Designing a minibinder for a Sporisorium Suppressor of fused-like protein

The target is a Suppressor of fused-like domain-containing protein from Sporisorium, possibly just one domain of it: MAQRALFQVVQFGQVPGETGWTALATLGLNQYPTCSAQSGKDVHQELVLILPTTSAPGPFPLVLQQIGTQVVRSGQAVLRGEFLELDPPRPFVPDSELTAFFATFPSYLPDAFNTYHGPEFDVIFAWLIPIAPSELAFVKNEGWSKFEDLLVKQDPNLPDLRCSPLVLS

The starting binder has 69 residues: SIDIEYTSKSRELAEFILDQLYTFAGDDARLYTEEDGELRPYTNVRLEDPVIEERGGRFTLRVRVVPRQ

The two are predicted to dock like this:
């Protein structure tokens, strides 16, 4: 008998309102409460990657499954401005600089990716953006708010894991 | 065939997940689930026959994943 998965990964055919983009998301990760290191409160979340449709699925279902499993086992929430690395750290795609995810506010996504407000708890959809070591160092040194400002200003094609890192100066 | 399964203590959350799944996936979806330590893809499929069943105070959303065509 096959072992029951902790959660599933689903590829959506397209992001509503955004032609040429495909979403991958965890399904059921929110059943495993995690803890905010900042507030100590329980967090219920799903993880979302937005990709160019021509690049989906690639290795991303496996990467997302591995990251989601790390979240369940650690019990640590991934909130806006925080980051994750694979354990052990490695590039998501061969010959890519991209080794980590940065979690950001879903205001850059269609409304359908908004927080679910339920009677017992909310579900947060954390948008994960793949980043390079230089970008991770920037977040650690300058703060996530400044990094988000650069994301908005430069408007790069971040879902494509082959994108060059932001210009950090 | 295989199912997308989602279990919750809240029927409303299960219904919300169903709505999101159909809003974004339409009738063109791919499922990846871990079996025996490996991620198994179910591709070139479509979703049909969604149900939410109650058992023991829990609600299970089940959506059939069937071969396209």
């Amino acid at each position: 008998m096959a072992q029951r998965a902790l959660f599933q990964v689903v590829q959506f055919g397209q992001v509503p309102g955004e032609t040429g983009w495909t979403a991958l998301a965890t399904l059921g990760l929110n059943q495993y409460p995690t803890c905010s290191a900042q507030s100590g409160k329980d967090v219920h979340q799903e993880l979302v990657l937005i990709l160019p449709t021509t690049s989906a699925p690639g290795p991303f279902p496996l990467v997302l499954q591995q990251i989601g499993t790390q979240v369940v086992r650690s019990g640590q929430a991934v909130l806006r401005g925080e980051f994750l690395e694979l354990d052990p750290p490695r590039p998501f795609v061969p010959d890519s600089e991209l080794t980590a995810f940065f979690a950001t506010f879903p205001s850059y996504l269609p409304d359908a990716f908004n927080t679910y407000h339920g009677p017992e708890f909310d579900v947060i959809f954390a948008w994960l953006i793949p980043i390079a070591p230089s970008e991770l160092a920037f977040v650690k040194n300058e703060g996530w708010s400044k990094f988000e400002d650069l994301l908005v200003k430069q408007d790069p094609n971040l879902p494509d894991l082959r994108c060059s890192p932001l210009v950090l100066s | 065939s295989i199912d997308i399964e989602y279990t919750s203590k809240s029927r409303e959350l299960a219904e919300f997940i169903l709505d999101q799944l159909y809003t974004f996936a339409g009738d063109d979806a791919r499922l990846y689930t871990e079996e025996d330590g490996e991620l198994r893809p179910y591709t070139n499929v479509r979703l049909e026959d969604p149900v939410i069943e109650e058992r023991g105070g829990r609600f299970t959303l089940r959506v059939r994943v069937v071969p396209r065509q």

The target site includes strand residues Gln8 to Phe12, Leu27 and Phe125, helical residues such as Asn30 and Pro61, and a loop around Tyr116 to Val123. All structures and changes in binding described here are computed predictions, unconfirmed by experiment. Mutations are always in the binder, which starts without a reliably modelled pose.

Trial 1. Glu35Gln scores below the starting design. It removes a negative charge from the binder's second strand, but neither version docks convincingly, so no contact explains the decline.

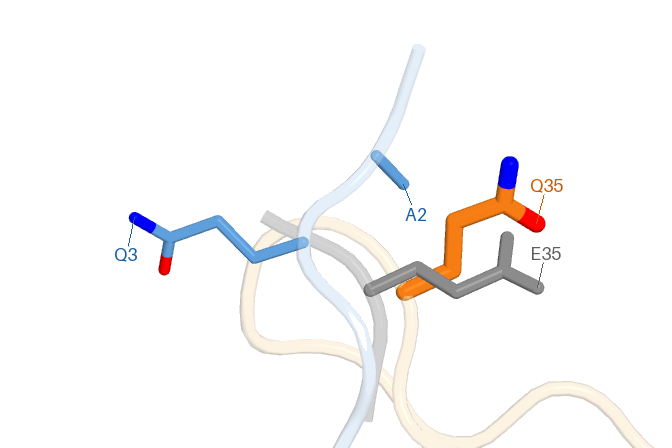
Glu35Gln near target Ala2 and Gln3, with the old side chain gray, the new one orange and target residues blue. In every panel, a dashed line is a polar contact in that particular model; some don't hold up in repeat predictions, and the text doesn't count them.

Trial 2. Gln20Asn, Arg30Ile and Leu39Phe together increase predicted affinity, giving a new best design so far. A defined pose appears. Asn20, in the binder's helix, rests on target Leu27. Ile30, in the second strand, lies against target Gln11 and pairs with its backbone. Phe39, in the third strand, meets target Pro61, Leu62 and Gln65, a largely nonpolar patch that plausibly suits a ring. No single mutation can be credited.

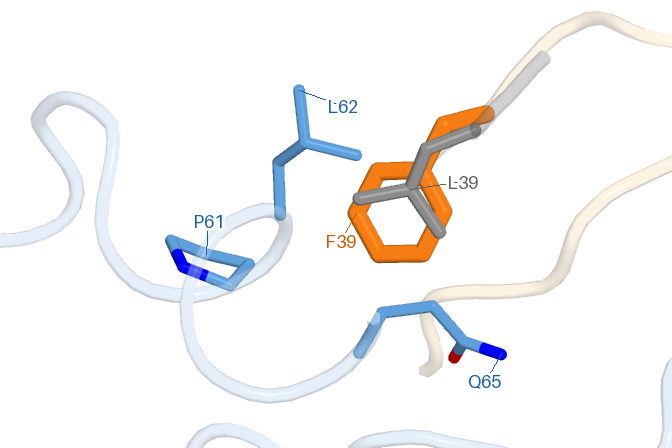
Leu39Phe with target Pro61, Leu62 and Gln65.

Trial 3. Leu13Phe underperforms in silico and is dropped. The helical leucine packs against target Tyr116 and Phe121, whereas the variant has no dependable pose. A rigid ring may be too bulky here, despite its aromatic neighbours.

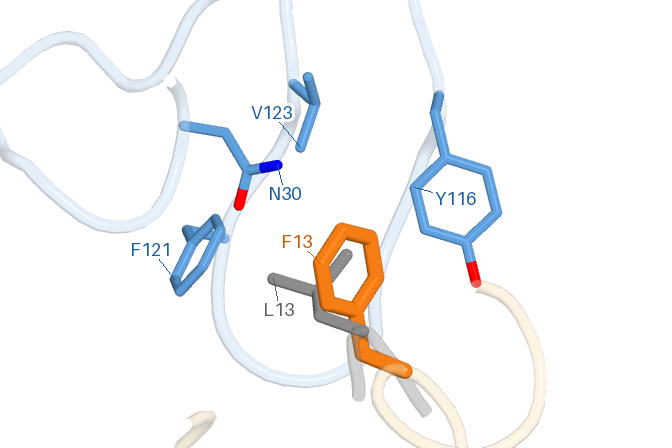
Leu13Phe with target Asn30, Tyr116, Phe121 and Val123.

Trial 4. Ile4Asp is predicted to bind worse, and its placement becomes uncertain. Ile4, in the first strand, leans on target Gln8. Aspartate probably loses that packing and is also a poor strand former.

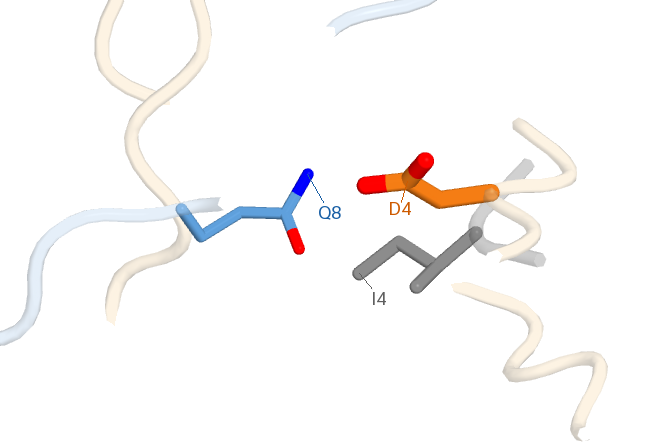
Ile4Asp beside target Gln8, with the variant laid onto the earlier pose.

Trial 5. Leu31Ala scores far below the best design so far. Leu31, in the second strand, also packs on target Gln8, and with alanine the model cannot settle on a pose. A methyl group likely leaves too much space unfilled.

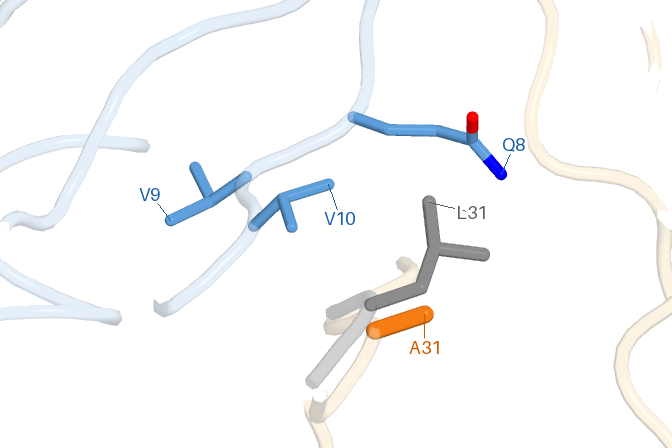
Leu31Ala with target Gln8, Val9 and Val10.

Trial 6. With Tyr32Asn, predicted affinity decreases sharply. Tyr32, in the second strand, pairs with the backbone of target Val9, packs against Val9 and Pro61, and hydrogen-bonds to target Gln11. Asparagine yields no reliable pose, perhaps because it is too short to reproduce the side-chain contacts.

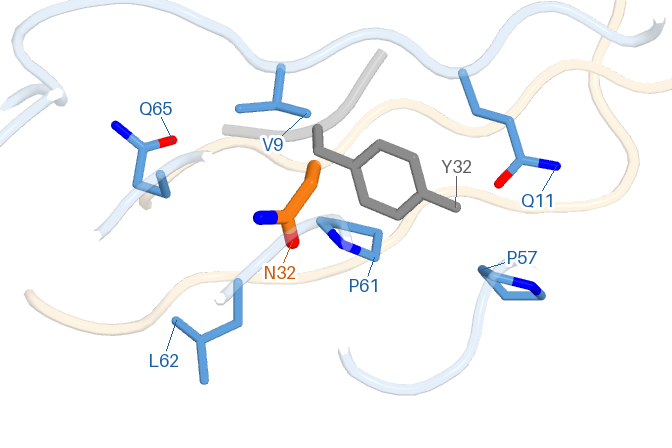
Tyr32Asn with target Val9, Gln11, Pro57, Pro61, Leu62 and Gln65.

Trial 7. Tyr32Asp is predicted to bind far worse, again without a settled pose. Aspartate lacks tyrosine's reach and would bring a charge close to nonpolar target Val9 and Pro61. Since neutral asparagine also fares badly, charge is unlikely to be the whole explanation.

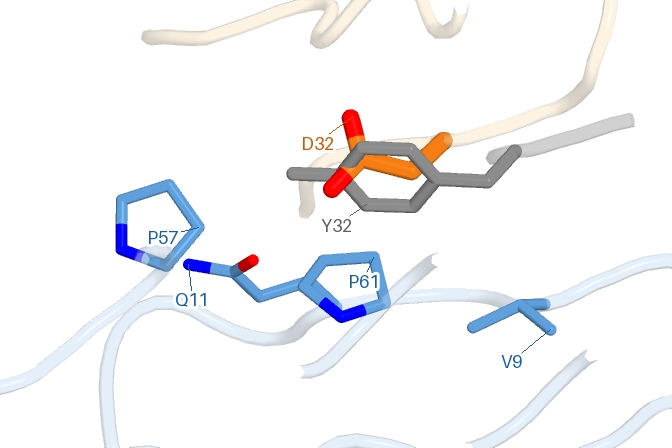
Tyr32Asp with target Val9, Gln11, Pro57 and Pro61.

Trial 8. Tyr32Phe underperforms in silico by a wide margin and loses the defined pose. It keeps the ring and removes only the hydroxyl, which points to the hydrogen bond with target Gln11. The position seems to need both the ring and its polar tip, so Tyr32 stays.

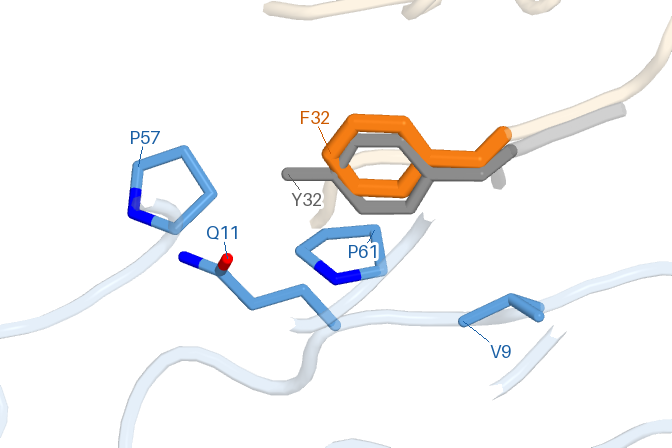
Tyr32Phe with target Val9, Gln11, Pro57 and Pro61.

Trial 9. Glu5Thr, Leu21Tyr and Leu31Phe leave predicted affinity about unchanged and are not kept. In the first strand, Thr5 gives up glutamate's salt bridge to target Arg4. Helical Tyr21 contacts target Leu27, as leucine does, while Phe31 moves from target Gln8 to Val10. The pose shifts, and binder Ile4 and Tyr6 lose contacts with target Gln8. Gains and losses may cancel.

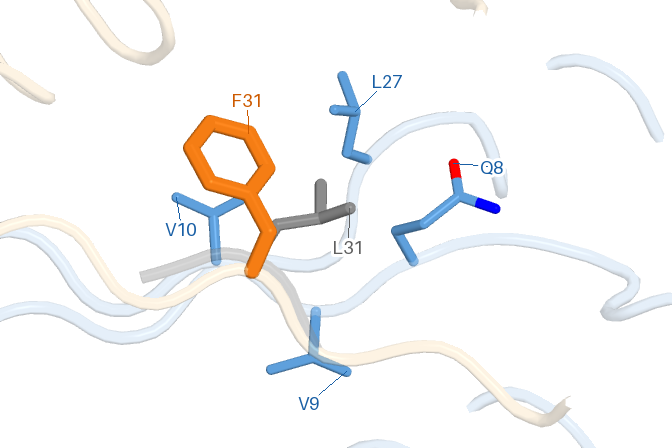
Leu31Phe with target Gln8, Val9, Val10 and Leu27.

Trial 10. Phe16Trp, Ile30Leu and Thr33Glu together score far below the best design so far. Beforehand, helical Phe16 packs on target Tyr116 and Phe125, Ile30 pairs with target Gln11, and Thr33 hydrogen-bonds to target Gln8. Afterwards no pose is trustworthy. Tryptophan may crowd the interface, and losing two beta-branched residues may weaken the second strand, but these effects cannot be separated.

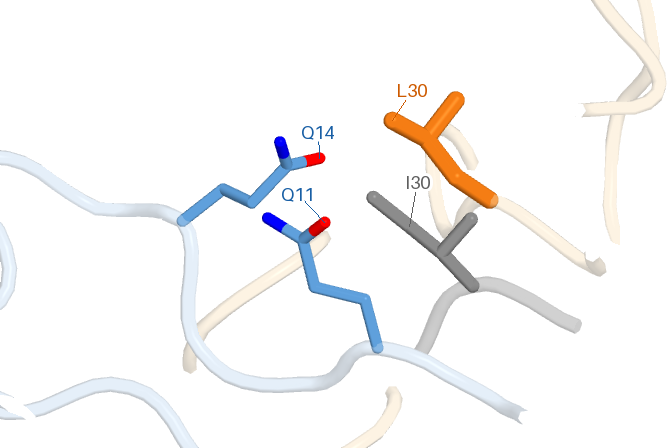
Ile30Leu with target Gln11 and Gln14.

Trial 11. Leu13Gln is predicted to bind better and is carried forward. Where leucine only packs on target Tyr116 and Phe121, glutamine hydrogen-bonds to target His44 and to the side chain and backbone of Asn30, while touching His44, Phe121 and Val123. Binder Ile17 gains contact with target Val123 and Phe125, although the salt bridge from binder Glu5 disappears. Considered alongside Leu13Phe, this suggests a spot that rewards a flexible polar group over nonpolar bulk.

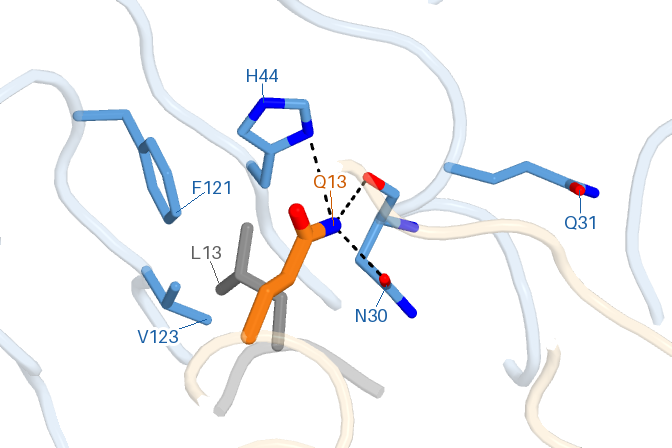
Leu13Gln with target Asn30, Gln31, His44, Phe121 and Val123, with the old binder laid onto the new pose.

Trial 12. Phe24Ala greatly outperforms its parent in silico and becomes the best design so far. The helical phenylalanine contacts target Phe12, Pro16, Ala23, Val48 and Phe113, while alanine touches just target Val10. The binder shifts: its Tyr6 packs on target Gln8, and its Ser10 and Glu12 hydrogen-bond to target Glu120 and Tyr116, respectively, though its Gln13 loses some packing. The ring may have been propping the helix in a less favorable position, so an extensive contact is not necessarily a helpful one.

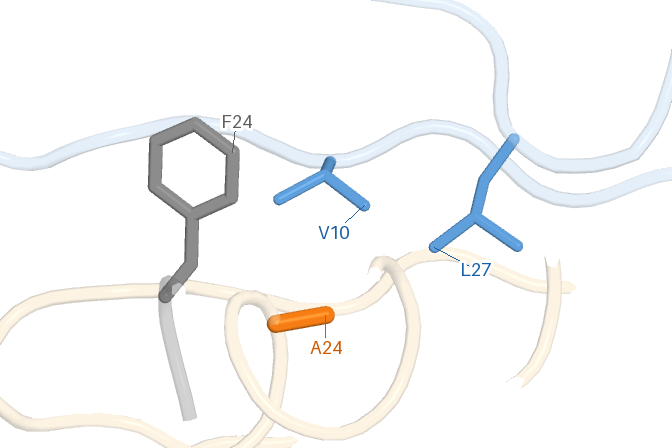
Phe24Ala with target Val10 and Leu27, with the old binder laid onto the new pose.

Trial 13. With Lys9Pro, Asn20Phe and Thr23Ala, predicted affinity decreases, and the set is dropped. Neither lysine nor proline at loop position 9 holds a steady target contact. Phe20 reaches beyond target Leu27 to Phe12, Glu46 and Phe125, while helical Ala23 only grazes target Phe12, which threonine packs against. The contacts do not single out a cause.

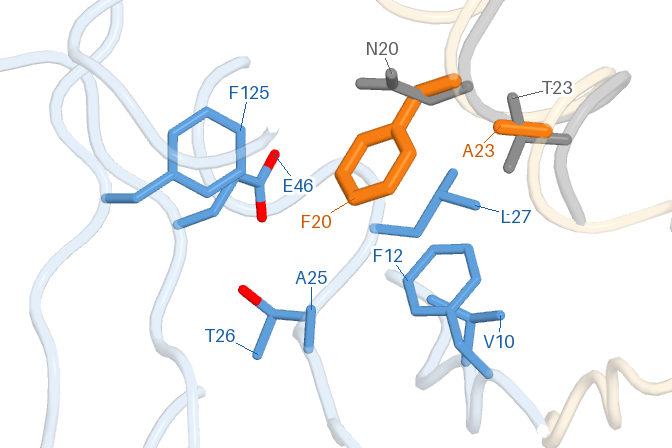
Asn20Phe and Thr23Ala with target Val10, Phe12, Ala25, Thr26, Leu27, Glu46 and Phe125.

Trial 14. Asn20Phe alone is predicted to bind far worse than the best design so far. The ring adds target Phe12, Ala25, Phe113 and Phe125 to the Leu27 contact, but binder Ser10 and Glu12 lose their hydrogen bonds to target Glu120 and Tyr116. Bulk here may lever the helix away from that loop. The smaller neighbouring Ala23 could have eased this in trial 13.

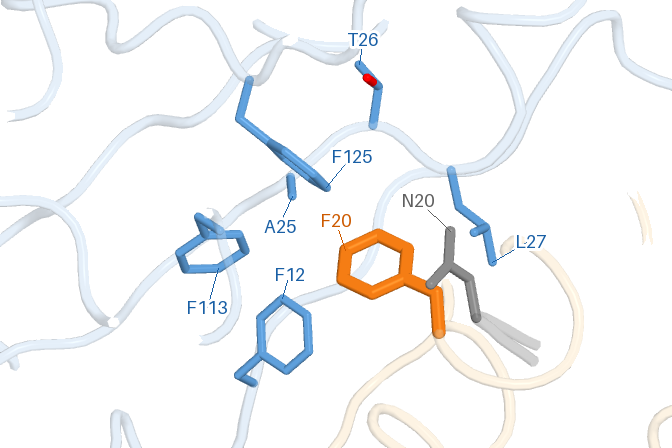
Asn20Phe with target Phe12, Ala25, Thr26, Leu27, Phe113 and Phe125.

Trial 15. Glu12Ser, Phe16Ala and Leu31Tyr underperform heavily in silico. Helical Glu12 hydrogen-bonds to target Tyr116 and the backbone of Glu120, despite lying near Glu120's like charge. Phe16 packs among target Tyr116, Phe121, Val123 and Phe125. Their small replacements touch only target Pro119. Tyr31 trades target Gln8 for Val10 and Leu27, and the binder shifts, its Ile4 and Tyr6 leaving Gln8. A weaker hold on the target loop is a plausible cause, though no mutation is isolated.

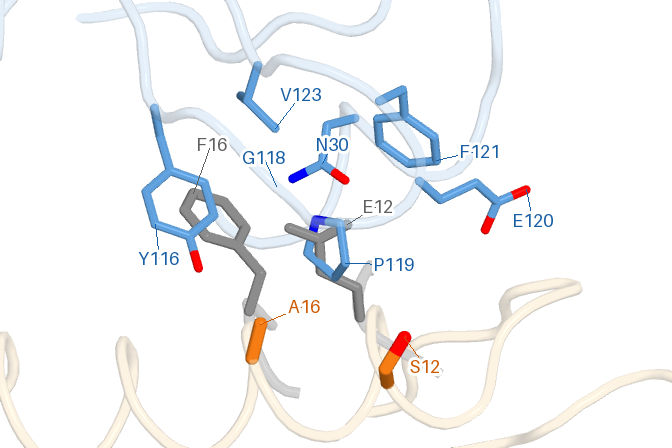
Glu12Ser and Phe16Ala with target Asn30, Tyr116, Gly118 to Phe121, and Val123.

Trial 16. Lys9Pro alone scores far below the best design so far. Neither residue contacts the target steadily, and the loss of binder Tyr6's packing on target Gln8 hardly explains so large a drop. Proline may distort the loop leading into the helix. The milder result in trial 13 suggests that these mutations do not simply add up.

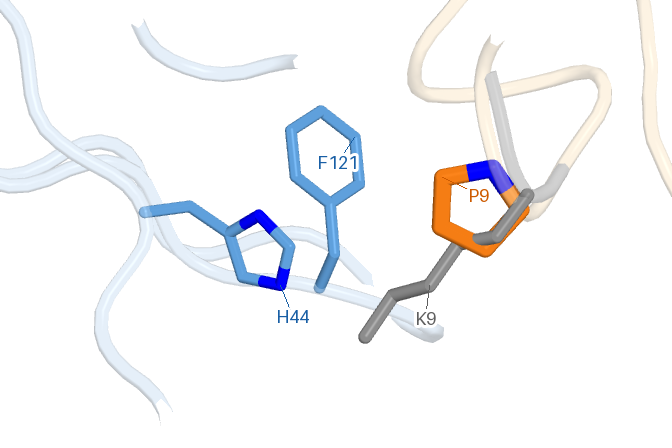
Lys9Pro with target His44 and Phe121.

The overall best design comes from trial 12 and carries Leu13Gln, Gln20Asn, Phe24Ala, Arg30Ile and Leu39Phe. It scores far above the start and has a confidently modelled interface.

Its sequence is: SIDIEYTSKSREQAEFILDNLYTAAGDDAILYTEEDGEFRPYTNVRLEDPVIEERGGRFTLRVRVVPRQ

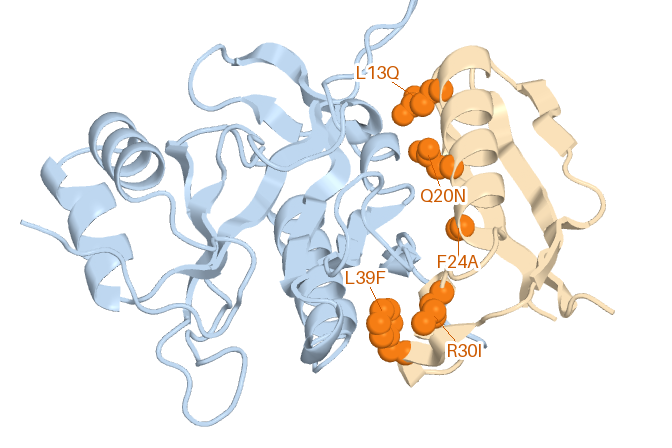
The final complex, with the target pale blue, the binder pale orange and side chains that differ from the start as orange spheres.

The predictions favor a binder whose second strand pairs with target Val9 and Gln11 through positions 30 and 32. Tyrosine is preferred at 32, apparently for both ring and hydroxyl. Sizeable nonpolar side chains at 4 and 31 pack on target Gln8, which also hydrogen-bonds to binder Tyr6 and Thr33. Binder Phe39 covers the patch around target Pro61, although its contribution is not tested alone.

Along the helix, the predictions favor glutamine at 13 to bond with target Asn30, a modest residue such as asparagine at 20, and alanine at 24. Binder Ser10, Glu12 and Phe16 engage the target's Tyr116 to Phe125 region through hydrogen bonds and aromatic packing, and appear worth preserving. The changes to avoid, by these predictions, are phenylalanine at 13, 20 or 24, aspartate at 4, proline at 9, alanine at 31, and replacing Tyr32.